The starting design is an antibody Fv that sits across several helices and connecting loops of its target, an integration host factor-like helix-two turn-helix domain-containing protein. All structures and binding outcomes here are computed predictions, not laboratory measurements.

Target: MSPAANSPTKHTAAPERSLNQRMDALQKANVIRTRRAQLKRDLKAGRVSIHQLLLEPPEFLETAKVFDMLLAVPKYGRVKANKILQTCRISPSKTIGGLSDRQRAELVGMLRK

Starting design: VH: QVQLQESGPGLVKPSETLSLTCTVSGFSVSNATLHWVRQAPGKGLEWLGVIYKGGITDYNTPFTSRLTISVDTSKNQFSLKLSSVTAADTAVYYCARSYYHIIDHWGQGTLVTVSS VL: EIVLTQSPDFQSVTPKEKVTITCRASQSVYNSLHWYQQKPDQSPKLLIKHANKLASGIPSRFSGSGSGTDFTLTINSLEAEDAATYYCQQSLILPYTFGQGTKLEIK

Modelled complex:
């Protein structure tokens, strides 16, 4: 049962501080999205390796899904990436920052083979 | 209080194995990312390799065939072995710890001279 | 491997002057670029992390800027104790690499 729609859908004029806060959040999200997109291209081109990024991920990758980053690497298709995650007992929705130390070590060991 | 201290012979003969130990305090080697970095006299810093939690290692390309980094959790130490050394391996050797991609603590360094 | 090239290699500087050291990466390192200070016969000391964040205990006359491939370390109003060699270092991917160093001397 999904919750009922709450609160009005219409907006009143926002305070100036609230508008500045929203603009800052949008700018930060855009920087993260842009950096991730470029990093995926670098992974595809082989300029960076996935196991090194997983060992000590840059801050902008902490909320990225492990599955999505694996798919950027040319030798991993969706089926192979799923099998790798299943072998390491990692959910397809797991983020890079959410990996436990054990999950991270097992995944990296898998990827280096 | 995080501290790292290198120890080992200061003189090693060519073709032999350079062996160094880093003794740490203020943290456990089993929970840390640990590096070796060296500096030839009058030269810049050269990263040699890293050992991660769980024992995974990565070595700088020129050293992949000669370098071994390992951990001894019972002694709270980690070590470097560099085989088949030459005069080009003469340097000050640093052990170091990183956190979140940043090497934030360094040992005092130990000079190793490779000479007949 | 990501090559970091610093400029200048050497600079002789008068106290209280502003000093600028640059570091150029051979490919984008995003903000994964750090600066170290090494005084004679000492271990390196972290100055700036993530391009522009001052490390704990470092005087505010030090600052860093840049992103991607071009980075700058600035020392506003140089002090005598700032005579040292300065290195940039990238941590985006292994091998970690350092710039060749910039030696600052005091006149």
């Amino acid at each position: 049962m999904s919750p009922a729609a709450n609160s009005p859908t219409k907006h009143t004029a926002a305070p100036e501080r609230s508008l500045n806060q929203r603009m800052d959040a949008l700018q930060k999200a855009n920087v993260i999205r842009t950096r991730r997109a470029q990093l995926k291209r670098d992974l595809k081109a082989g300029r960076v390796s996935i196991h090194q990024l997983l060992l000590e991920p840059p801050e902008f990758l902490e909320t990225a899904k492990v599955f999505d980053m694996l798919l950027a690497v040319p030798k991993y298709g969706r089926v192979k990436a799923n099998k790798i995650l299943q072998t390491c007992r990692i959910s397809p929705s797991k983020t890079i920052g959410g990996l436990s130390d054990r999950q991270r070590a097992e995944l990296v060991g898998m990827l280096r083979k | 209080q995080v501290q790292l201290q290198e120890s080992g012979p200061g003189l090693v003969k060519p073709s032999e194995t350079l062996s160094l130990t880093c003794t740490v305090s203020g943290f456990s080697v089993s929970n840390a990312t640990l590096h070796w970095v060296r500096q030839a006299p009058g030269k810049g810093l050269e990263w040699l390799g890293v050992i991660y939690k769980g024992g995974i290692t990565d070595y700088n390309t020129p050293f992949t065939s000669r370098l071994t980094i390992s951990v001894d959790t019972s002694k709270n130490q980690f070590s470097l072995k560099l085989s088949s050394v030459t005069a080009a391996d003469t340097a000050v050797y640093y052990c170091a710890r990183s956190y979140y991609h940043i090497i934030d603590h360094w040992g005092q360094g130990t000079l190793v001279t490779v000479s007949s | 491997e990501i090559v970091l090239t610093q400029s200048p290699d050497f600079q002789s500087v008068t106290p209280k002057e502003k000093v600028t050291i640059t570091c150029r990466a051979s490919q984008s390192v995003y903000n994964s670029l750090h600066w170290y200070q090494q005084k004679p016969d000492q271990s390196p000391k972290l100055l700036i992390k993530h391009a522009n964040k001052l490390a704990s205990g470092i005087p505010s006359r030090f600052s860093g800027s840049g992103s991607g491939t071009d980075f700058t370390l600035t020392i506003n109003s140089l002090e005598a104790e700032d005579a040292a060699t300065y290195y940039c270092q990238q941590s985006l991917i292994l091998p970690y690499t350092f710039g060749q160093g910039t030696k600052l001397e005091i006149k």

Numbering is sequential along each chain, and binder residues are marked VH or VL. VH T33, S98 and H101 and VL Y96 hydrogen-bond to E56 in a target loop. On one flank, VH K53 and D58 form salt bridges with target D101 and R112, respectively. On the other, VL Y30 lies along the helix bearing target Q38 and D42.

## Step 1: VH 101

Does VH H101→Y, in CDR-H3, hurt binding?

Yes, predicted binding suffers, and histidine stays. It hydrogen-bonds with target E56 and nestles against the E56–P58 loop, whereas the tyrosine variant cannot be placed reliably. The larger ring may fit this loop poorly.

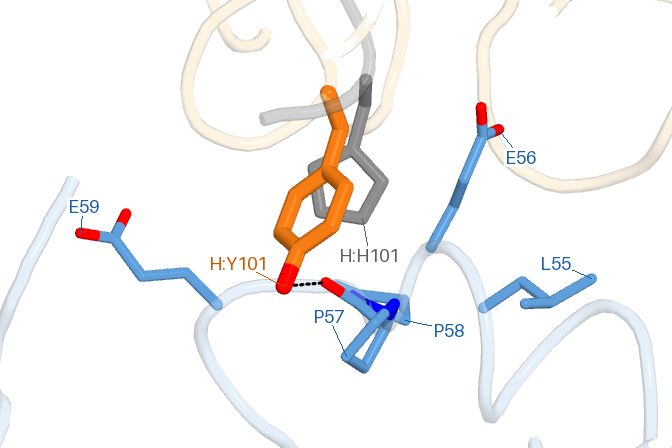
VH H101→Y beside target L55 through E59, with the old side chain gray, the new one orange and target residues blue. Dashes in these pictures mark polar contacts in a single prediction; the text follows the consensus of the predictions, so the two can differ.

## Step 2: VH 33

Does VH T33→V, in CDR-H1, compromise binding?

No, modelled binding is about the same, and the substitution is not kept. Valine resembles threonine in shape but lacks its hydroxyl, so a hydrogen bond to target E56 becomes simple packing. That bond appears dispensable.

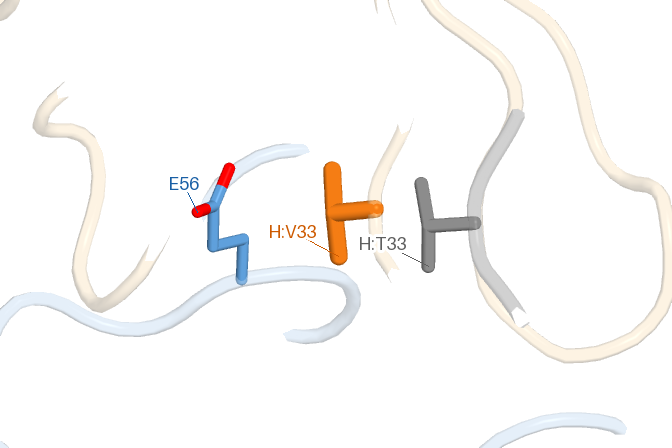
VH T33→V beside target E56.

## Step 3: VL 93

With VL I93→L, in CDR-L3, is binding weaker or stronger than in the best design so far?

It is predicted to be about equal, so isoleucine stays. Both hydrophobic isomers rest against V48 in a target loop, and the chemistry hardly changes.

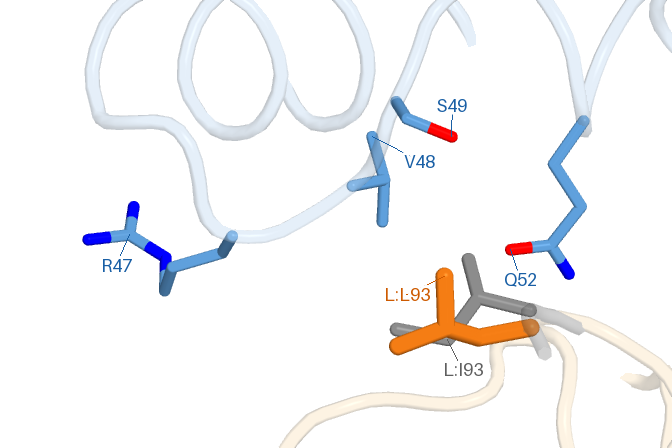
VL I93→L beside target R47, V48, S49 and Q52.

## Step 4: VH 101

Would VH H101→W hurt binding?

Yes, predicted binding suffers badly, and the substitution is dropped. Histidine's fit against target E56, P57 and P58 gives way to an uncertain placement. Tryptophan fares worse than tyrosine, suggesting that this site tolerates bulky, rigid rings poorly.

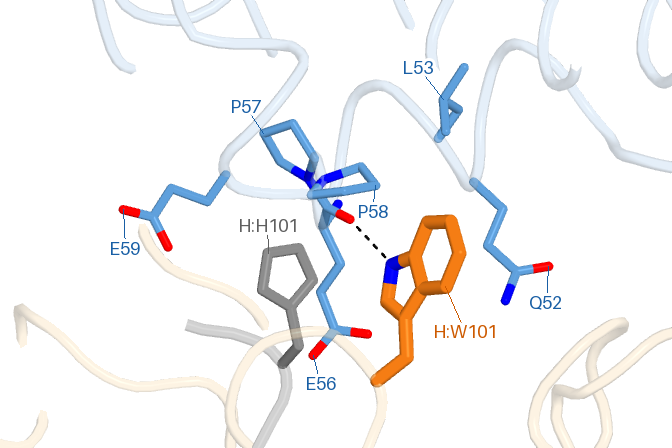
VH H101→W beside target Q52, L53 and E56 through E59.

## Step 5: VH 56

Is binding compromised by VH I56→R, in CDR-H2?

Yes, severely in the prediction, so isoleucine remains. It covers a hydrophobic patch formed by target L55, A105 and V108. The arginine variant yields no dependable structure, but a positive charge plausibly suits neither that patch nor nearby target R112.

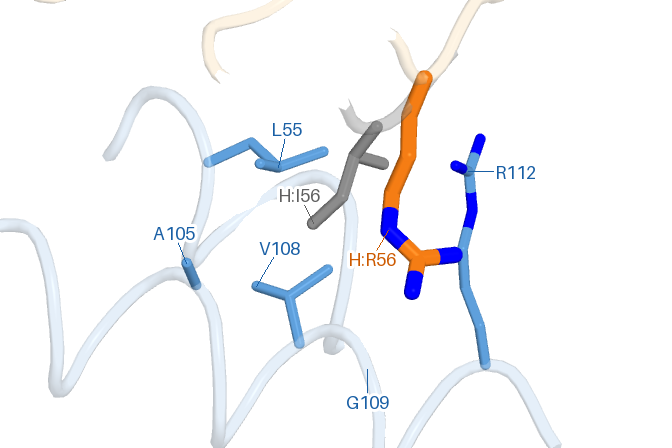
VH I56→R beside target L55, A105, V108, G109 and R112.

## Step 6: VH 52

Does the VH Y52→W variant, altered in CDR-H2, bind less or more tightly?

About as tightly, by prediction, and tyrosine stays. Either ring lies against target L55 and E56. With tryptophan, VH S98 loses its hydrogen bond to target E56, at no evident net cost.

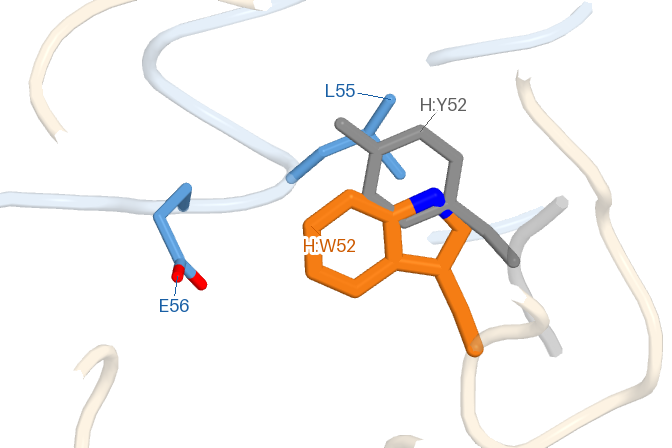
VH Y52→W beside target L55 and E56.

## Step 7: VH 99 and VL 30

Does VH Y99→K + VL Y30→S, in CDR-H3 and CDR-L1, hurt binding?

No, it helps predicted binding, and this becomes the best design so far. VL Y30 lay against target R35, Q38, L39 and F60 and hydrogen-bonded to D42 and the L39 backbone; serine only grazes Q38. VH Y99 had no stable contact, and lysine just brushes target E56.

Elsewhere, VH Y100 gains a backbone hydrogen bond to target E56, while VL Y96 loses its bond to that residue. Lysine may suit the acidic surroundings, or serine may let the Fv settle differently, but neither substitution can be credited alone.

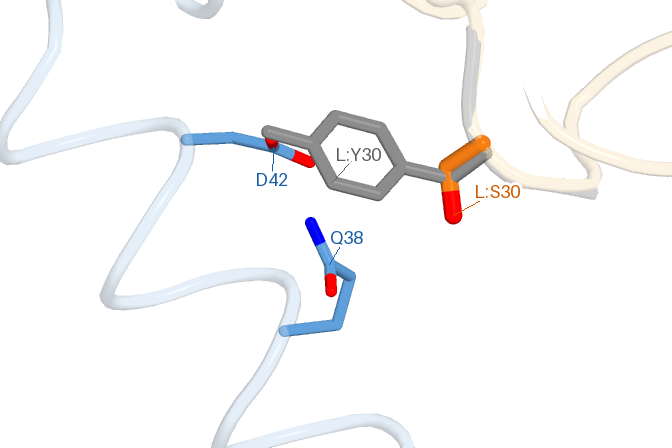
VL Y30→S beside target Q38 and D42, with the old binder laid onto the new pose.

## Step 8: VL 53

Does VL K53→S, in CDR-L2, compromise binding?

No, computed binding is essentially unchanged, and lysine stays. It sits near target R35, another positive charge, while serine makes no lasting contact. Any repulsion there seems to matter little.

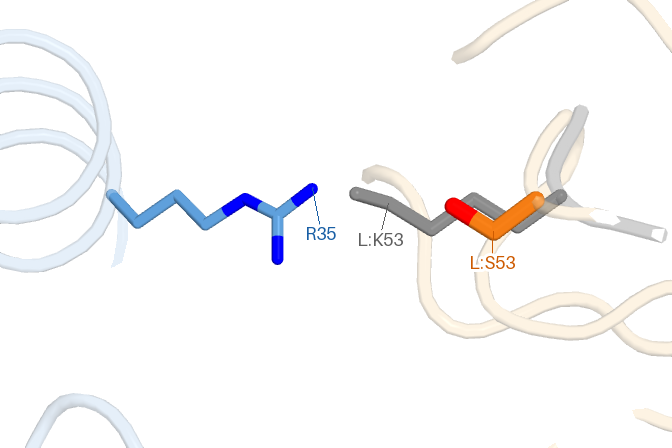
VL K53→S beside target R35.

## Step 9: VH 100 and VL 92

Is binding weaker or stronger with VH Y100→A + VL L92→V, in CDR-H3 and CDR-L3?

Weaker in the prediction, so both are dropped. Alanine keeps the backbone hydrogen bond to target E56 and the contact with P58, but loses tyrosine's packing against E59 and hydrogen bond to E62. At VL 92, either residue touches target V48. The shortened VH side chain is the likelier cause, though it is not tested alone.

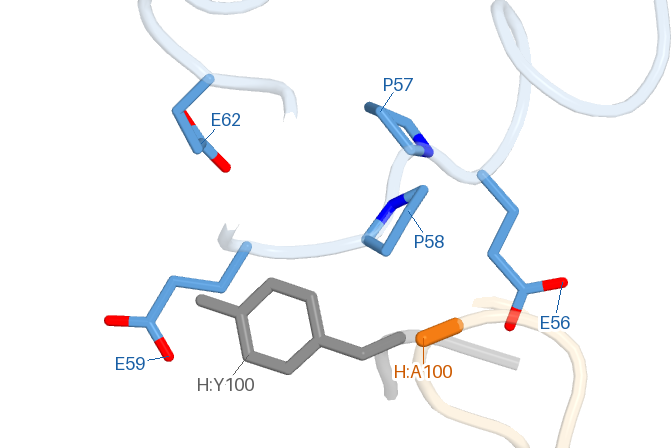
VH Y100→A beside target E56 through E59 and E62.

## Step 10: VL 93

Would VL I93→S hurt binding?

No, it greatly helps predicted binding and is carried forward. Isoleucine, which by now leans on target R47, gives way to a serine that hydrogen-bonds to that residue's backbone. Target D42 also gains a hydrogen bond from VL S30 and packing from VL L92. Since leucine changed little in the starting design, a small polar group seems to suit this loop better than hydrophobic bulk.

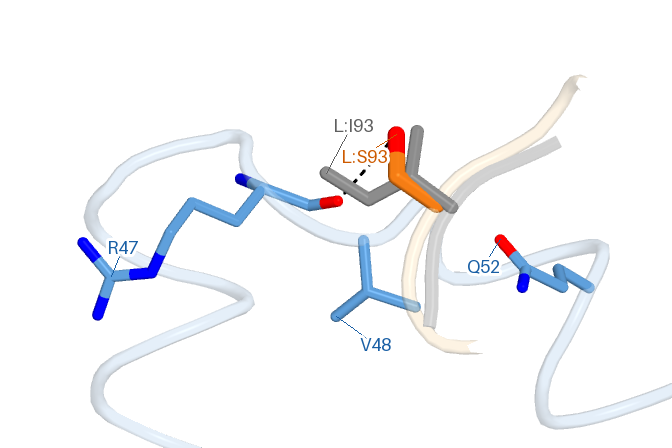
VL I93→S beside target R47, V48 and Q52.

## Step 11: VH 100 and VL 30

Does VH Y100→E + VL S30→R compromise binding?

Yes, modelled binding falls sharply, and neither is kept. Glutamate gives up tyrosine's contacts with target P58, E59 and E62 and scarcely reaches E56, perhaps repelled by this acidic stretch. Arginine turns serine's hydrogen bond with target D42 into a salt bridge and engages Q38, but comes close to the positive R41 and R47. Either substitution, or both, could be responsible.

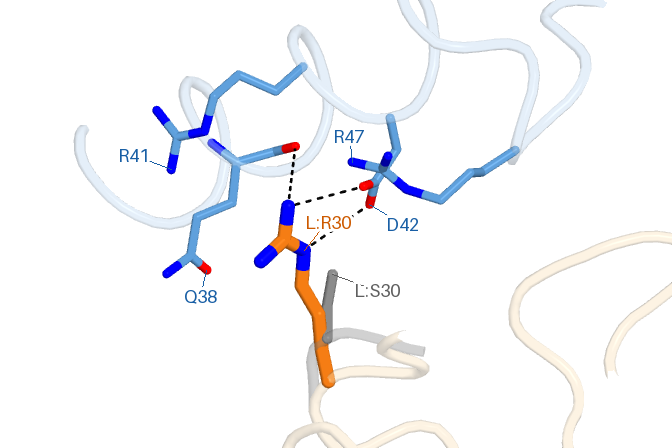
VL S30→R beside target Q38, R41, D42 and R47.

## Step 12: VH 101

Does the VH H101→R variant bind less or more tightly than the best design so far?

More tightly, by prediction, and it takes over that place. Arginine preserves histidine's hydrogen bonds with target E56, adds one to the Q52 backbone, and extends over L53, P57 and P58. The gain comes although VH I56 and T57 lose touch with target V108 and R112, respectively. A flexible, positive side chain probably follows this acidic loop in a way the large rings cannot.

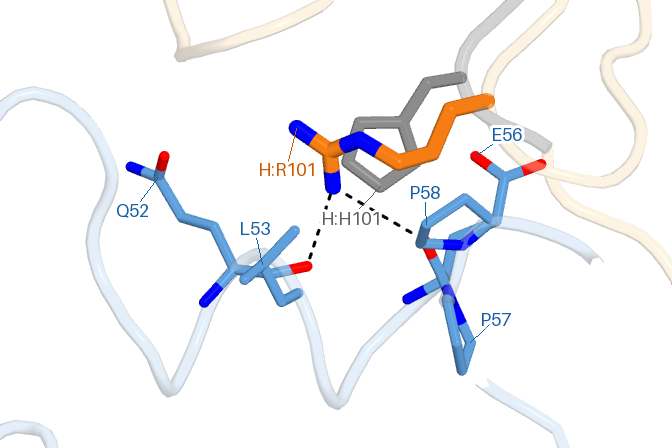
VH H101→R beside target Q52, L53 and E56 through P58.

## Step 13: VH 56 and VH 101

Does VH I56→Y + VH R101→E hurt binding?

Yes, predicted binding suffers, and the pair is set aside. Where isoleucine touched only target L55, tyrosine also reaches A105, V108 and R112 and hydrogen-bonds to the A105 and G109 backbones. Glutamate, however, loses arginine's hydrogen bonds and merely skims target E56 and P58. That central loss may outweigh the added contacts, although tyrosine's own effect is unknown.

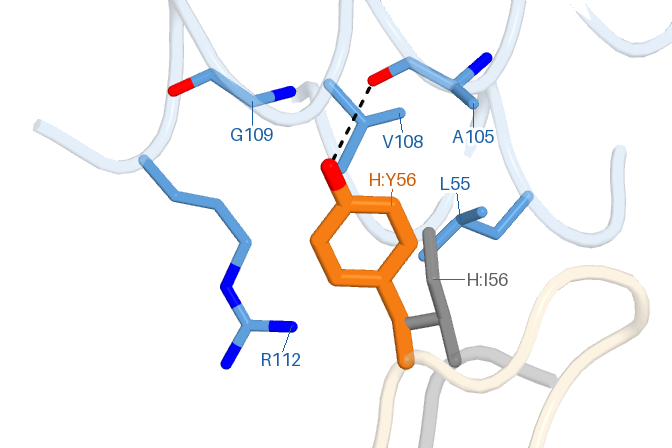
VH I56→Y beside target L55, A105, V108, G109 and R112.

## Step 14: VL 96

Is binding compromised by VL Y96→R, in CDR-L3?

No, computed binding holds about level, so tyrosine stays. Its glancing contact with target E56 becomes a salt bridge with arginine. The contacts do not explain why this brings no gain.

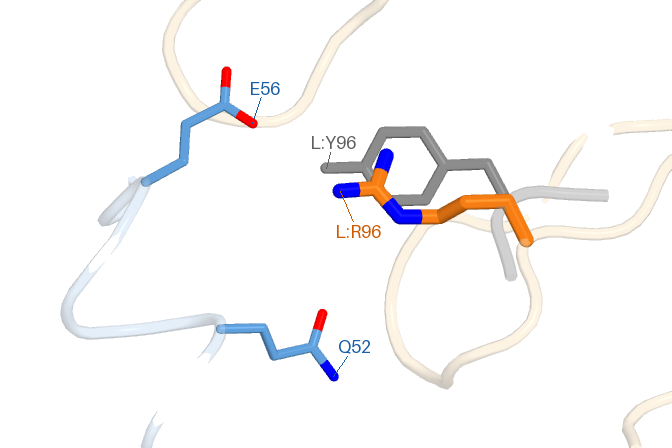
VL Y96→R beside target Q52 and E56.

## Step 15: VH 100

Is binding weaker or stronger with VH Y100→H?

It is predicted to be about equal, and tyrosine is retained. Histidine keeps the backbone hydrogen bond to target E56, rests against P58 and E59, and hydrogen-bonds to E62, which tyrosine also touches. Either polar ring appears able to span this surface.

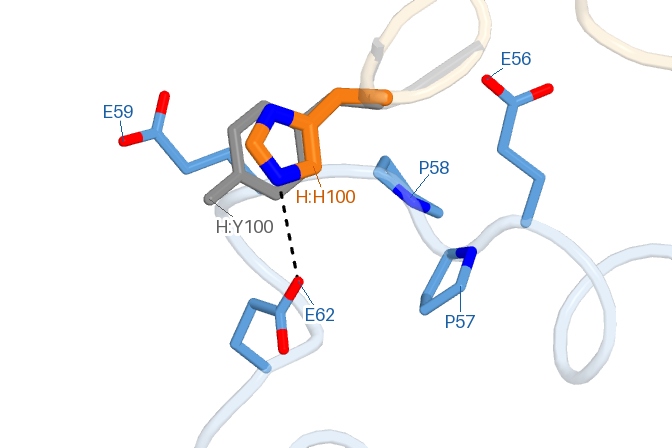
VH Y100→H beside target E56 through E59 and E62.

## What the predictions favor

The best design overall comes from step 12 and carries VH Y99→K + VH H101→R + VL Y30→S + VL I93→S. Its predicted binding is far better than the starting design's, and its interface is modelled with confidence.

Final design: VH: QVQLQESGPGLVKPSETLSLTCTVSGFSVSNATLHWVRQAPGKGLEWLGVIYKGGITDYNTPFTSRLTISVDTSKNQFSLKLSSVTAADTAVYYCARSKYRIIDHWGQGTLVTVSS VL: EIVLTQSPDFQSVTPKEKVTITCRASQSVSNSLHWYQQKPDQSPKLLIKHANKLASGIPSRFSGSGSGTDFTLTINSLEAEDAATYYCQQSLSLPYTFGQGTKLEIK

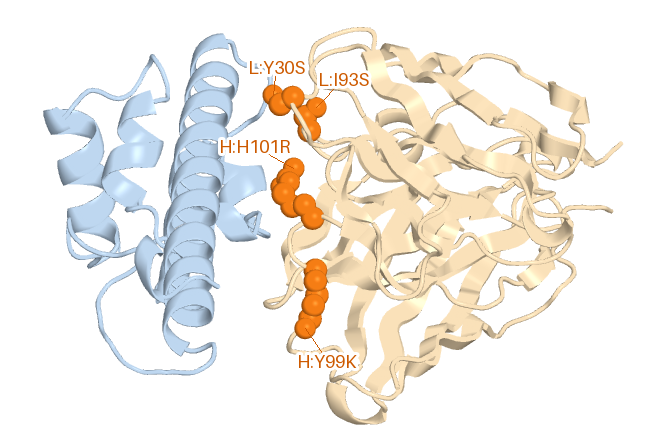
The whole final complex, with the target pale blue, the binder pale orange and side chains that differ from the start as orange spheres.

The predictions favor an interface centered on CDR-H3 and the target's acidic stretch from E56 to E62. Arginine does best at VH 101, and a polar ring, tyrosine or histidine, serves at VH 100. On one flank, an aromatic VH 52 and a hydrophobic VH 56 cover target L55, while VH K53 and D58 pair with target D101 and R112. On the other, serine is favored at VL 93, against the target R47 backbone. Serine at VL 30 and lysine at VH 99 are supported only as a pair.

The predictions disfavor large aromatic rings at VH 101 and arginine at VH 56. Less directly, because they come only in paired substitutions, glutamate at VH 100 or 101, alanine at VH 100 and arginine at VL 30 also look best avoided.